# Shaping an antibody against ammonia monooxygenase

The target is a Pseudomonadota protein annotated as ammonia monooxygenase, possibly a single domain of it. Its site combines strands carrying hydrophobic and charged side chains with nearby loops and both ends of the chain.

Target sequence: MSAFVRVSPILEKADGKLFFECPGCKMLHGVNVEVDGQPRWTWNGSVDNPTFQPSILVRYPWRLLESGEREQVVCHSFVTDGRIQYLSDCTHRLAGQTVDLPPQGDDE

Starting antibody Fv: VH: EVQLVQSGAEVKKPGESLKISCKGSGYDFTSRFIAWVRQMPGKGLEWMGMIYASDDEIRYSPSFQGQVTISADKSITTAYLQWSSLKASDTAMYYCARPTGSSSSVLAYWGQGTLVTVSS VL: DIVMTQTPLSSPVTLGQPASISCRSSQSLLTDNSPILLSWLQQRPGQPPRLLIYKGSYRFSGVPDRFSGSGAGTDFTLKISRVEAEDVGVYYCMQSLQDPYTFGGGTKVEIK

Backbone model:
Amino acid sequence: MSAFVRVSPILEKADGKLFFECPGCKMLHGVNVEVDGQPRWTWNGSVDNPTFQPSILVRYPWRLLESGEREQVVCHSFVTDGRIQYLSDCTHRLAGQTVDLPPQGDDE
Amino acid sequence: EVQLVQSGAEVKKPGESLKISCKGSGYDFTSRFIAWVRQMPGKGLEWMGMIYASDDEIRYSPSFQGQVTISADKSITTAYLQWSSLKASDTAMYYCARPTGSSSSVLAYWGQGTLVTVSS
Amino acid sequence: DIVMTQTPLSSPVTLGQPASISCRSSQSLLTDNSPILLSWLQQRPGQPPRLLIYKGSYRFSGVPDRFSGSGAGTDFTLKISRVEAEDVGVYYCMQSLQDPYTFGGGTKVEIK
């Protein structure tokens, strides 16, 4: 059984993917940096100040609103030099902002 | 060490109000969701909702929206679950839980539970 | 809502023998650029739930290596390689991909 391995305060690695905390979604996002035959991101090799290209788009399933309508959660970003830049189509509170990637919490 | 300590068991009558608590320690309380989970007697688990204390983002299960209030007081690292008017059907064990790491979706640490009994 | 269906409802097992618990989701739990949001919990009699497996197949800290999780998409399995007396309890799968988070109905593991 593989484990997620912490490779810096902000990144974990598992199965050729790098994972970081998205402060907008409050969820882990991951990008494939090693495996061919799947969509693959270019990585600058830095675990402390990562740059990934191209942009990262994550969609979570719909949430039921009081109106009875569902709202899709959309998070669309660029990660450059350890900072995450959110595009305006994000549905969370950090849309359009750029912030540092946070240290992942101490759960171990 | 991470700990979630819940308030003690409650015996209530229908129509009464109630606020139960979950105090977190051993971690940065504002950096995690706290979830509430109901377990009716002899039944399985039901996710009621969760709160992120630093910005007060609250997400409710549709089954519990409008039925309970979830809140937090970060100055004393405590989350709350509150009813304005209890029903006999609210008799259950209530757990708080928080996720591992920054993933809001995995319930790694659990409180000991608060038994709420509502009977006339 | 995503419905999580567990089988079997009850799994009586001889000490030292394996147990296998199945969980099926009503829709795929695969999401690009996110971990698999499927967990396994253990609830021993009279105790709160305890996390065993998260992200589909990763053992939580302090969980013995006789517990393993596998699967993807809609079909997931928890295995106990050699059941011990302390493994008696109810096991739940949980999806946390979509609100509301939902649990399977539970599988009771007991020693026969």
């Amino acid at each position: 059984m593989s484990a997620f391995v912490r490779v810096s305060p902000i990144l974990e690695k598992a199965d050729g993917k790098l994972f970081f905390e998205c402060p907008g979604c409050k969820m882990l996002h991951g990008v494939n940096v090693e495996v061919d035959g799947q969509p693959r991101w270019t990585w600058n090799g830095s675990v402390d100040n990562p740059t990934f290209q191209p942009s990262i788009l994550v969609r979570y399933p719909w949430r039921l609103l009081e109106s009875g309508e569902r709202e899709q959660v959309v998070c669309h970003s660029f990660v450059t030099d350890g900072r995450i830049q959110y595009l305006s189509d994000c549905t969370h509170r950090l849309a359009g902002q750029t912030v540092d990637l946070p240290p992942q919490g101490d759960d171990e | 060490e991470v700990q979630l300590v819940q308030s003690g068991a409650e015996v209530k009558k229908p129509g009464e109000s109630l606020k139960i608590s979950c105090k977190g320690s051993g971690y940065d309380f504002t950096s995690r969701f706290i979830a509430w989970v109901r377990q009716m007697p002899g039944k399985g688990l039901e996710w009621m909702g969760m709160i992120y204390a630093s910005d007060d983002e609250i997400r409710y299960s549709p089954s519990f929206q409008g039925q309970v209030t979830i809140s937090a007081d970060k100055s004393i690292t405590t989350a709350y679950l509150q009813w304005s008017s209890l029903k006999a059907s609210d008799t259950a064990m209530y757990y708080c839980a928080r996720p591992t790491g920054s993933s809001s979706s995995v319930l790694a640490y659990w409180g000991q539970g608060t038994l709420v009994t509502v009977s006339s | 809502d995503i419905v999580m269906t567990q089988t079997p409802l009850s799994s009586p097992v001889t000490l030292g023998q394996p147990a296998s618990i199945s969980c099926r989701s009503s829709q795929s739990l695969l999401t690009d650029n996110s971990p698999i949001l499927l967990s396994w919990l253990q609830q021993r009699p009279g105790q709160p739930p305890r996390l065993l497996i998260y992200k589909g197949s990763y053992r939580f800290s302090g969980v013995p290596d006789r517990f393993s999780g596998s699967g993807a998409g809609t079909d997931f399995t928890l295995k106990i390689s050699r059941v011990e007396a302390e493994d008696v309890g109810v096991y739940y799968c949980m999806q946390s991909l979509q609100d509301p988070y939902t649990f399977g109905g539970g599988t009771k593991v007991e020693i026969k």

All structures and binding effects described here are computed, not measured. Numbering runs sequentially along each chain rather than following an antibody scheme. Each candidate is made from and compared with the working design, the best one so far.

## 1. Heavy R59Y and S105L

Do heavy R59Y and S105L strengthen or weaken the complex with the target?

Result: They are predicted to weaken it. Heavy Y59 replaces a like-charge encounter with packing against target R63, and heavy L105 rests on target M27, which serine only grazes. Both look helpful, but hydrogen bonds from heavy D55 to target R93 and heavy S102 to target E21 disappear, perhaps outweighing the gains. Neither substitution is kept.

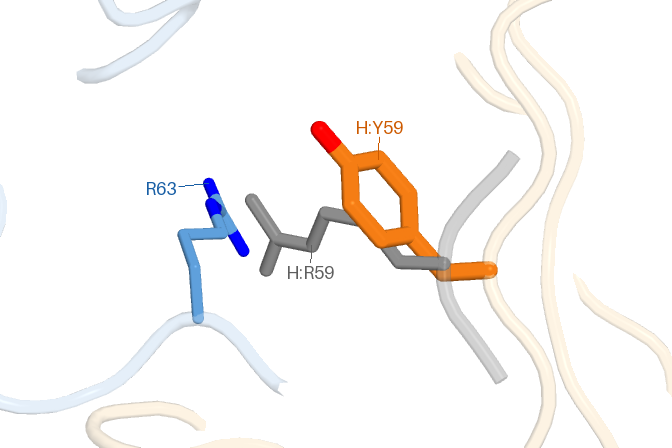
Heavy R59Y beside target R63, with the old side chain gray, the new one orange and the target blue. These views use one predicted model apiece and draw its polar contacts as dashes; the text follows the consensus of the predictions, so the two can differ.

## 2. Light Y58N and L97M

Does binding survive light Y58N and L97M intact?

Result: Yes, predicted binding is about the same. Light N58 gives up target S2 and D15 but stays against A3 and F4, adding a hydrogen bond to the F4 backbone. Light M97 loses leucine's contact with target P61, while light I36 picks up target M1. Gains and losses may cancel, and the working design is unchanged.

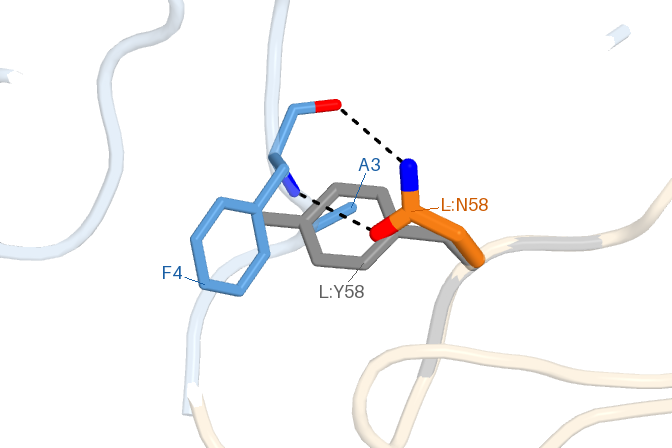
Light Y58N near target A3 and F4, with the old binder overlaid on the new pose.

## 3. Heavy S103A and light T31F

Do heavy S103A and light T31F make the association less stable?

Result: No, computed stability is about the same. Heavy A103 keeps target L28 and adds M27. Light F31 lies against target R59, Y60 and P61, where threonine only brushes R59. The extra packing brings no clear benefit, so the pair is set aside.

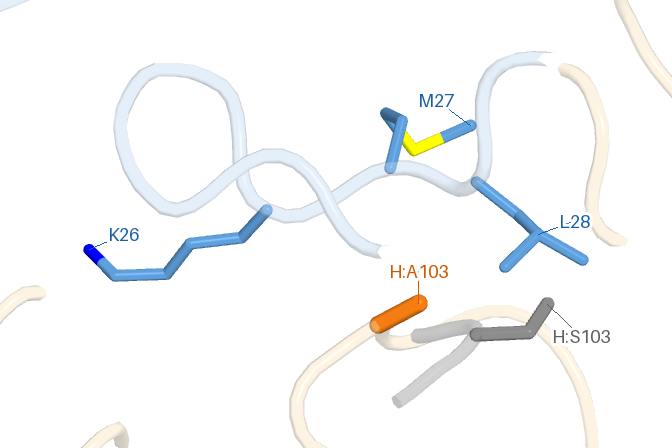
Heavy S103A beside target K26, M27 and L28.

## 4. Light Y58G

Does light Y58G strengthen or weaken the complex?

Result: It is predicted to do neither. Glycine forfeits tyrosine's packing on target S2, A3 and F4 and its hydrogen bond to D15. These contacts apparently contribute little overall, perhaps because chain ends are often mobile. The working design retains tyrosine.

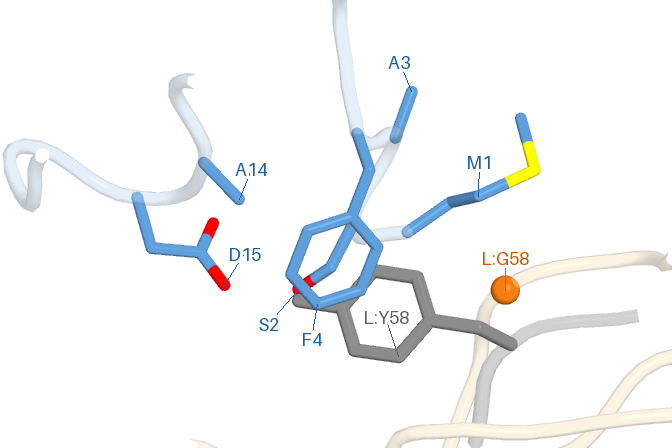
Light Y58G near target M1 through F4, A14 and D15.

## 5. Heavy E57S and R98Y

Does binding survive heavy E57S and R98Y intact?

Result: No, predicted binding weakens greatly. Serine cannot replace the salt bridge from heavy E57 to target K26, and heavy F33 also leaves that lysine. Hydrogen bonds to target R93 and E21 vanish too. Losing the charge pair is a plausible cause, although heavy position 98, without a lasting target contact before or after, could affect loop shape. Both are discarded.

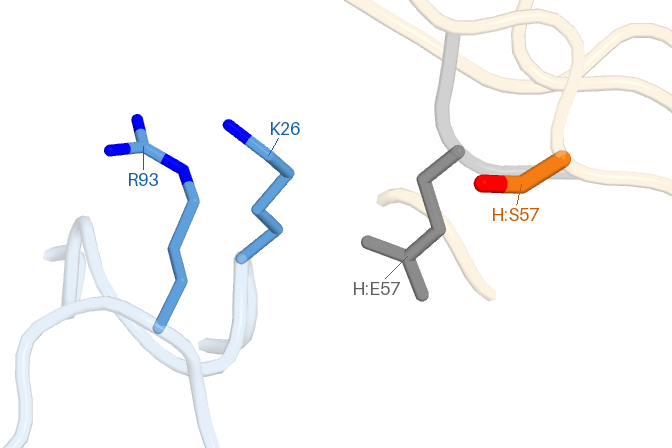
Heavy E57S near target K26 and R93.

## 6. Light P35V and Y58I

Do light P35V and Y58I make the association less stable?

Result: Yes, modelled stability falls. Light V35 keeps target F19 but loses L28, and light N33 loses its backbone pairing with target G30. Light I58 holds target A3 and F4 but not S2 or D15. Since that position tolerates even glycine, suspicion falls on removing the proline, though the pair cannot prove it. Neither is kept.

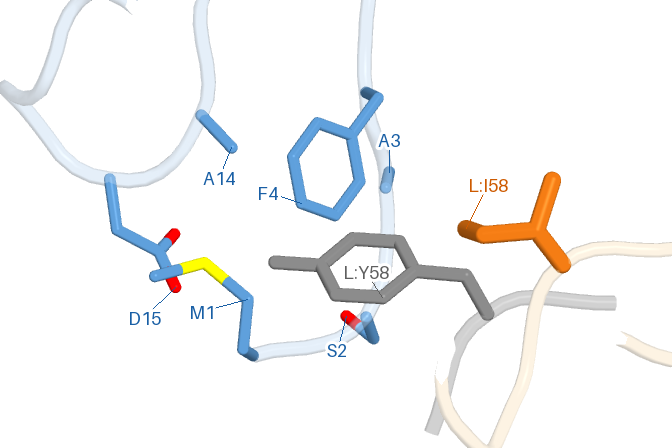
Light Y58I near target M1 through F4, A14 and D15.

## 7. Heavy R32Y and S103A

Do heavy R32Y and S103A strengthen or weaken the complex?

Result: They are predicted to strengthen it. Heavy Y32 settles against target G105, whereas arginine only skims that tail. Heavy position 103 moves its packing from target L28 to K26 and M27, and light Q98 gains a hydrogen bond to the target P61 backbone. A flat ring may suit glycine's exposed backbone, and alanine the nonpolar parts of lysine and methionine. Neither earns sole credit, and both enter the working design.

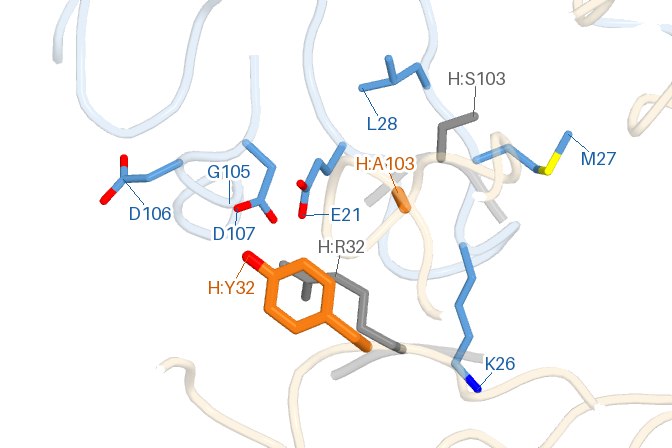
Heavy S103A and R32Y with target E21, K26 through L28 and G105 through D107.

## 8. Light P35L

Does binding survive light P35L intact?

Result: No, computed binding drops sharply. Leucine contacts target F19 and L28 just as proline does, but the pose shifts. Light N33 loses its backbone pairing with target G30 and its packing on W41 and I56. Proline's constrained backbone probably positions this loop, which would also explain the valine candidate. Proline stays.

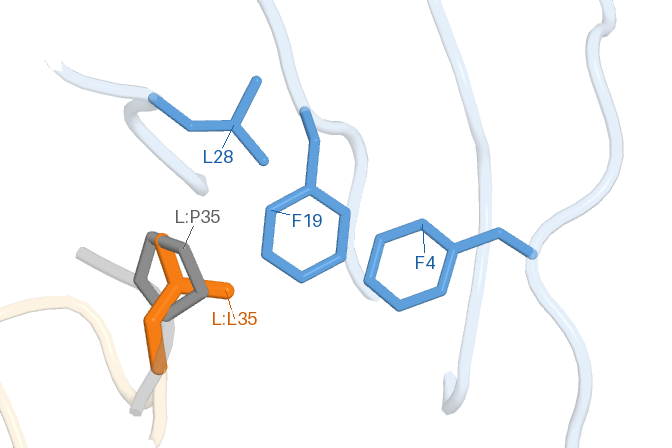
Light P35L beside target F4, F19 and L28.

## 9. Light T31F and D32P

Do light T31F and D32P make the association less stable?

Result: Yes, predicted stability declines. Light F31 turns a faint contact with target Y60 into packing, while light P32, like aspartate, hardly reaches the target. Light L97 loses target Y60, and light Q98 loses its bond to target P61. The ring may displace these neighbours, or proline may distort the loop. The pair is dropped.

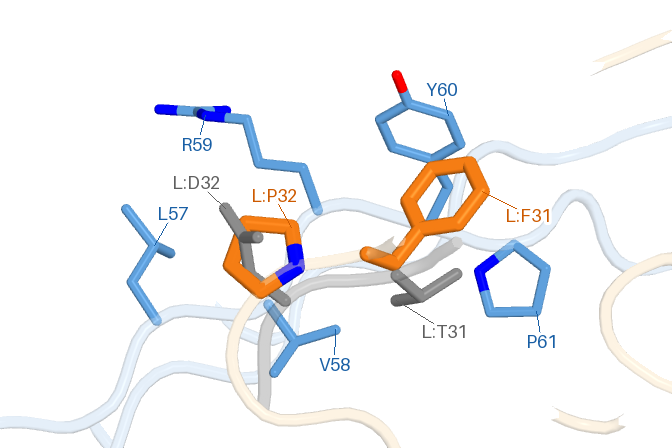
Light T31F and D32P along target L57 through P61.

## 10. Light S34T

Does light S34T strengthen or weaken the complex?

Result: It weakens the modelled complex. Threonine presses against target Y60, which serine only brushes, but light N33 leaves target I56 and light Q98 loses its bond to target P61. Even one added methyl group seems to crowd this spot, so serine remains.

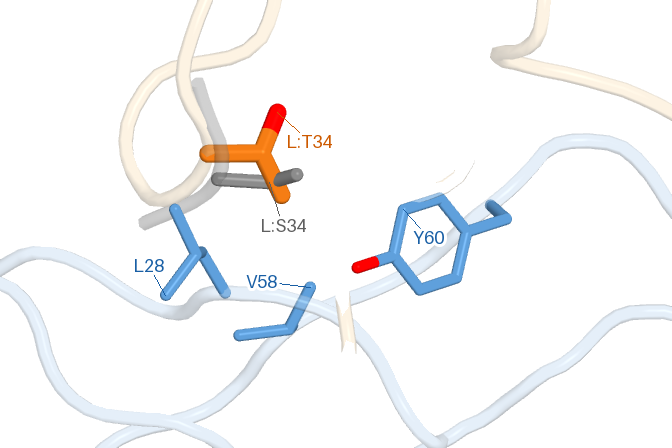
Light S34T among target L28, V58 and Y60.

## 11. Heavy T100V and A103S

Does binding survive heavy T100V and A103S intact?

Result: No, it is expected to weaken. Heavy V100, like threonine, only grazes the target's acidic tail. The restored heavy S103 keeps target K26 and M27 and adds E21. These contacts do not explain the decline, and neither substitution is kept.

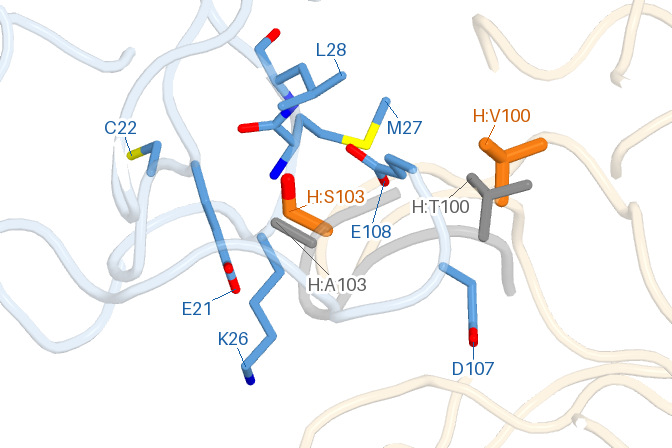
Heavy A103S and T100V with target E21, K26, M27, D107 and E108.

## 12. Heavy T100E and A103Y

Do heavy T100E and A103Y make the association less stable?

Result: Yes, it is predicted to become far less stable. Heavy Y103 extends alanine's packing to target E21, C22 and P23, and its backbone hydrogen-bonds to E21 and L28. However, heavy E100 replaces a neutral, lightly engaged residue with negative charge near target E12, and light Q98 loses its bond to target P61. Repulsion, excess bulk or both may be responsible. The working design stands.

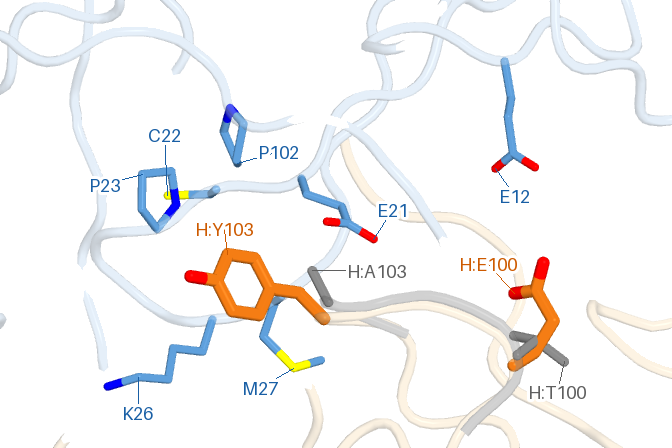
Heavy A103Y and T100E with target E12, E21 through P23, K26 and M27.

## 13. Light L37Y

Does light L37Y strengthen or weaken the complex?

Result: It strengthens the computed complex. Leucine scarcely reaches target M27, whereas tyrosine packs against it and hydrogen-bonds to the L28 backbone. Heavy A103 also gains target L28. Tyrosine likely suits this strand by offering a ring to methionine and a hydroxyl to the backbone. It joins the working design.

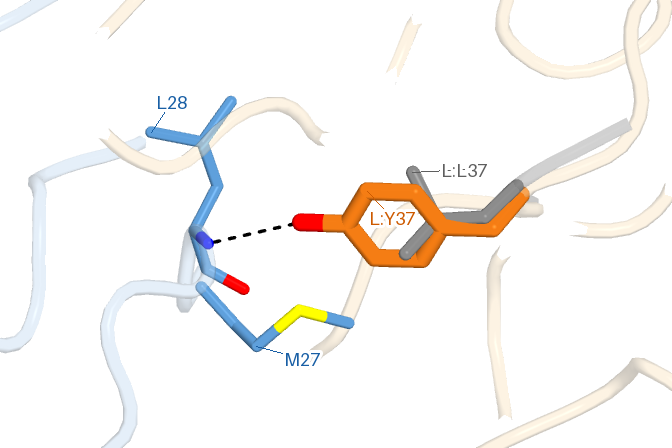
Light L37Y beside target M27 and L28.

## 14. Light S96W and P100D

Does binding survive light S96W and P100D intact?

Result: No, predicted binding is much weaker. Light W96 packs against target M27, which serine only skims, and light D100 loses proline's faint contact with target R63. Heavy F33 leaves target K26, while light N33 trades a hydrogen bond to target L57 for one to G30. Tryptophan may crowd the interface, or losing proline may loosen its loop. Both are discarded.

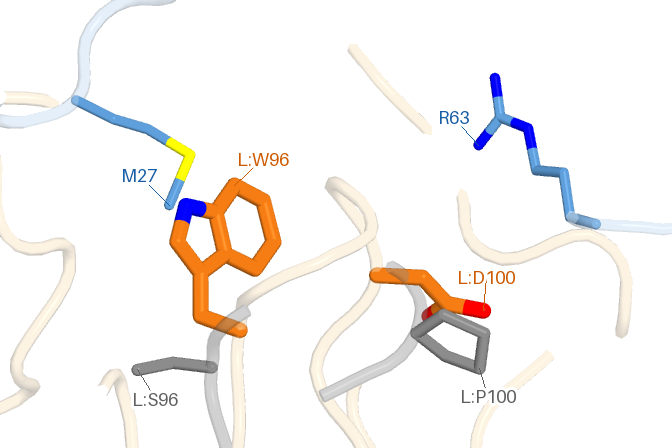
Light S96W and P100D near target M27 and R63.

## 15. Heavy S31T and T100I

Do heavy S31T and T100I make the association less stable?

Result: Yes, modelled stability falls steeply. Heavy position 31 has no lasting target contact either way, and heavy position 100 still only grazes target D107. Yet heavy G101 loses its backbone hydrogen bond to D107, heavy A103 leaves target L28, and light N33 leaves target I56. Heavy T100 may help shape its loop, though it is never changed alone. Neither substitution is kept.

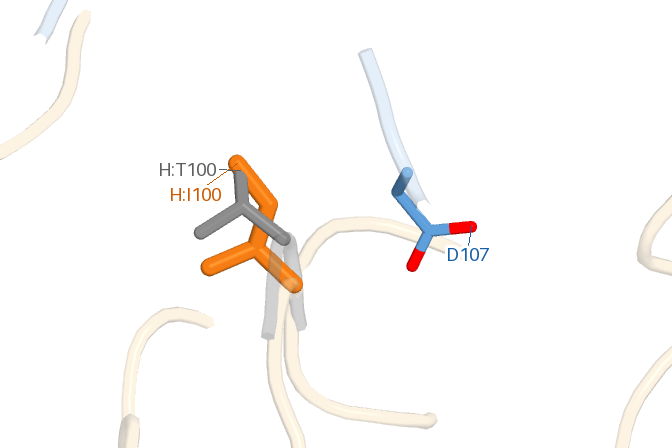
Heavy T100I near target D107.

## What this target wants from a binder

The best design carries heavy R32Y, heavy S103A and light L37Y, and is predicted to bind far better than the start.

Final sequence: VH: EVQLVQSGAEVKKPGESLKISCKGSGYDFTSYFIAWVRQMPGKGLEWMGMIYASDDEIRYSPSFQGQVTISADKSITTAYLQWSSLKASDTAMYYCARPTGSASSVLAYWGQGTLVTVSS VL: DIVMTQTPLSSPVTLGQPASISCRSSQSLLTDNSPIYLSWLQQRPGQPPRLLIYKGSYRFSGVPDRFSGSGAGTDFTLKISRVEAEDVGVYYCMQSLQDPYTFGGGTKVEIK

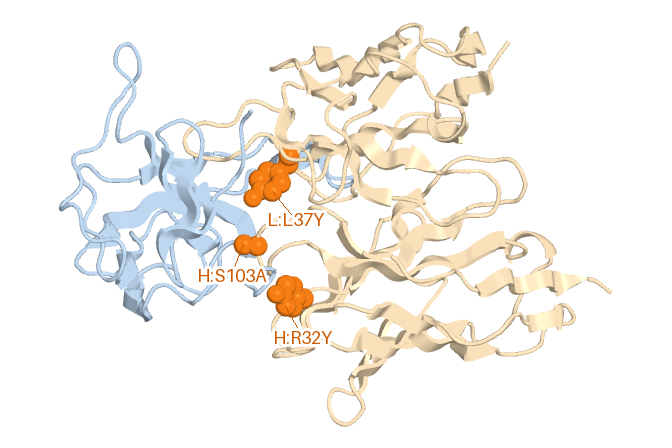
The final complex, with the target pale blue, the binder pale orange and side chains that differ from the start as orange spheres.

The predictions favor surrounding target K26 with aromatic and acidic side chains: heavy F33 and Y52 for packing, and heavy D55 and E57 for salt bridges. Beside target M27 and L28, they favor a small residue at heavy 103 and a hydrogen-bonding ring at light 37. Heavy S102 offers a hydroxyl to target E21, while heavy Y32, R98 and G101 hold the target's acidic tail through a ring, a positive charge and a backbone bond.

On the light chain, rigid P35 and small S34 appear to keep N33 seated against target G30, W41 and I56. Light L97 and Q98 add packing and a hydrogen bond around target P61. Light Y58 seems dispensable despite its broad contact.

The predictions argue against replacing light P35 or enlarging light S34. Less certainly, because the substitutions come in pairs, they discourage removing heavy E57, replacing heavy T100 or light P100, and adding bulk at heavy 103 or light 96. New packing appears most useful when the contacts around target K26 and the existing backbone hydrogen bonds survive.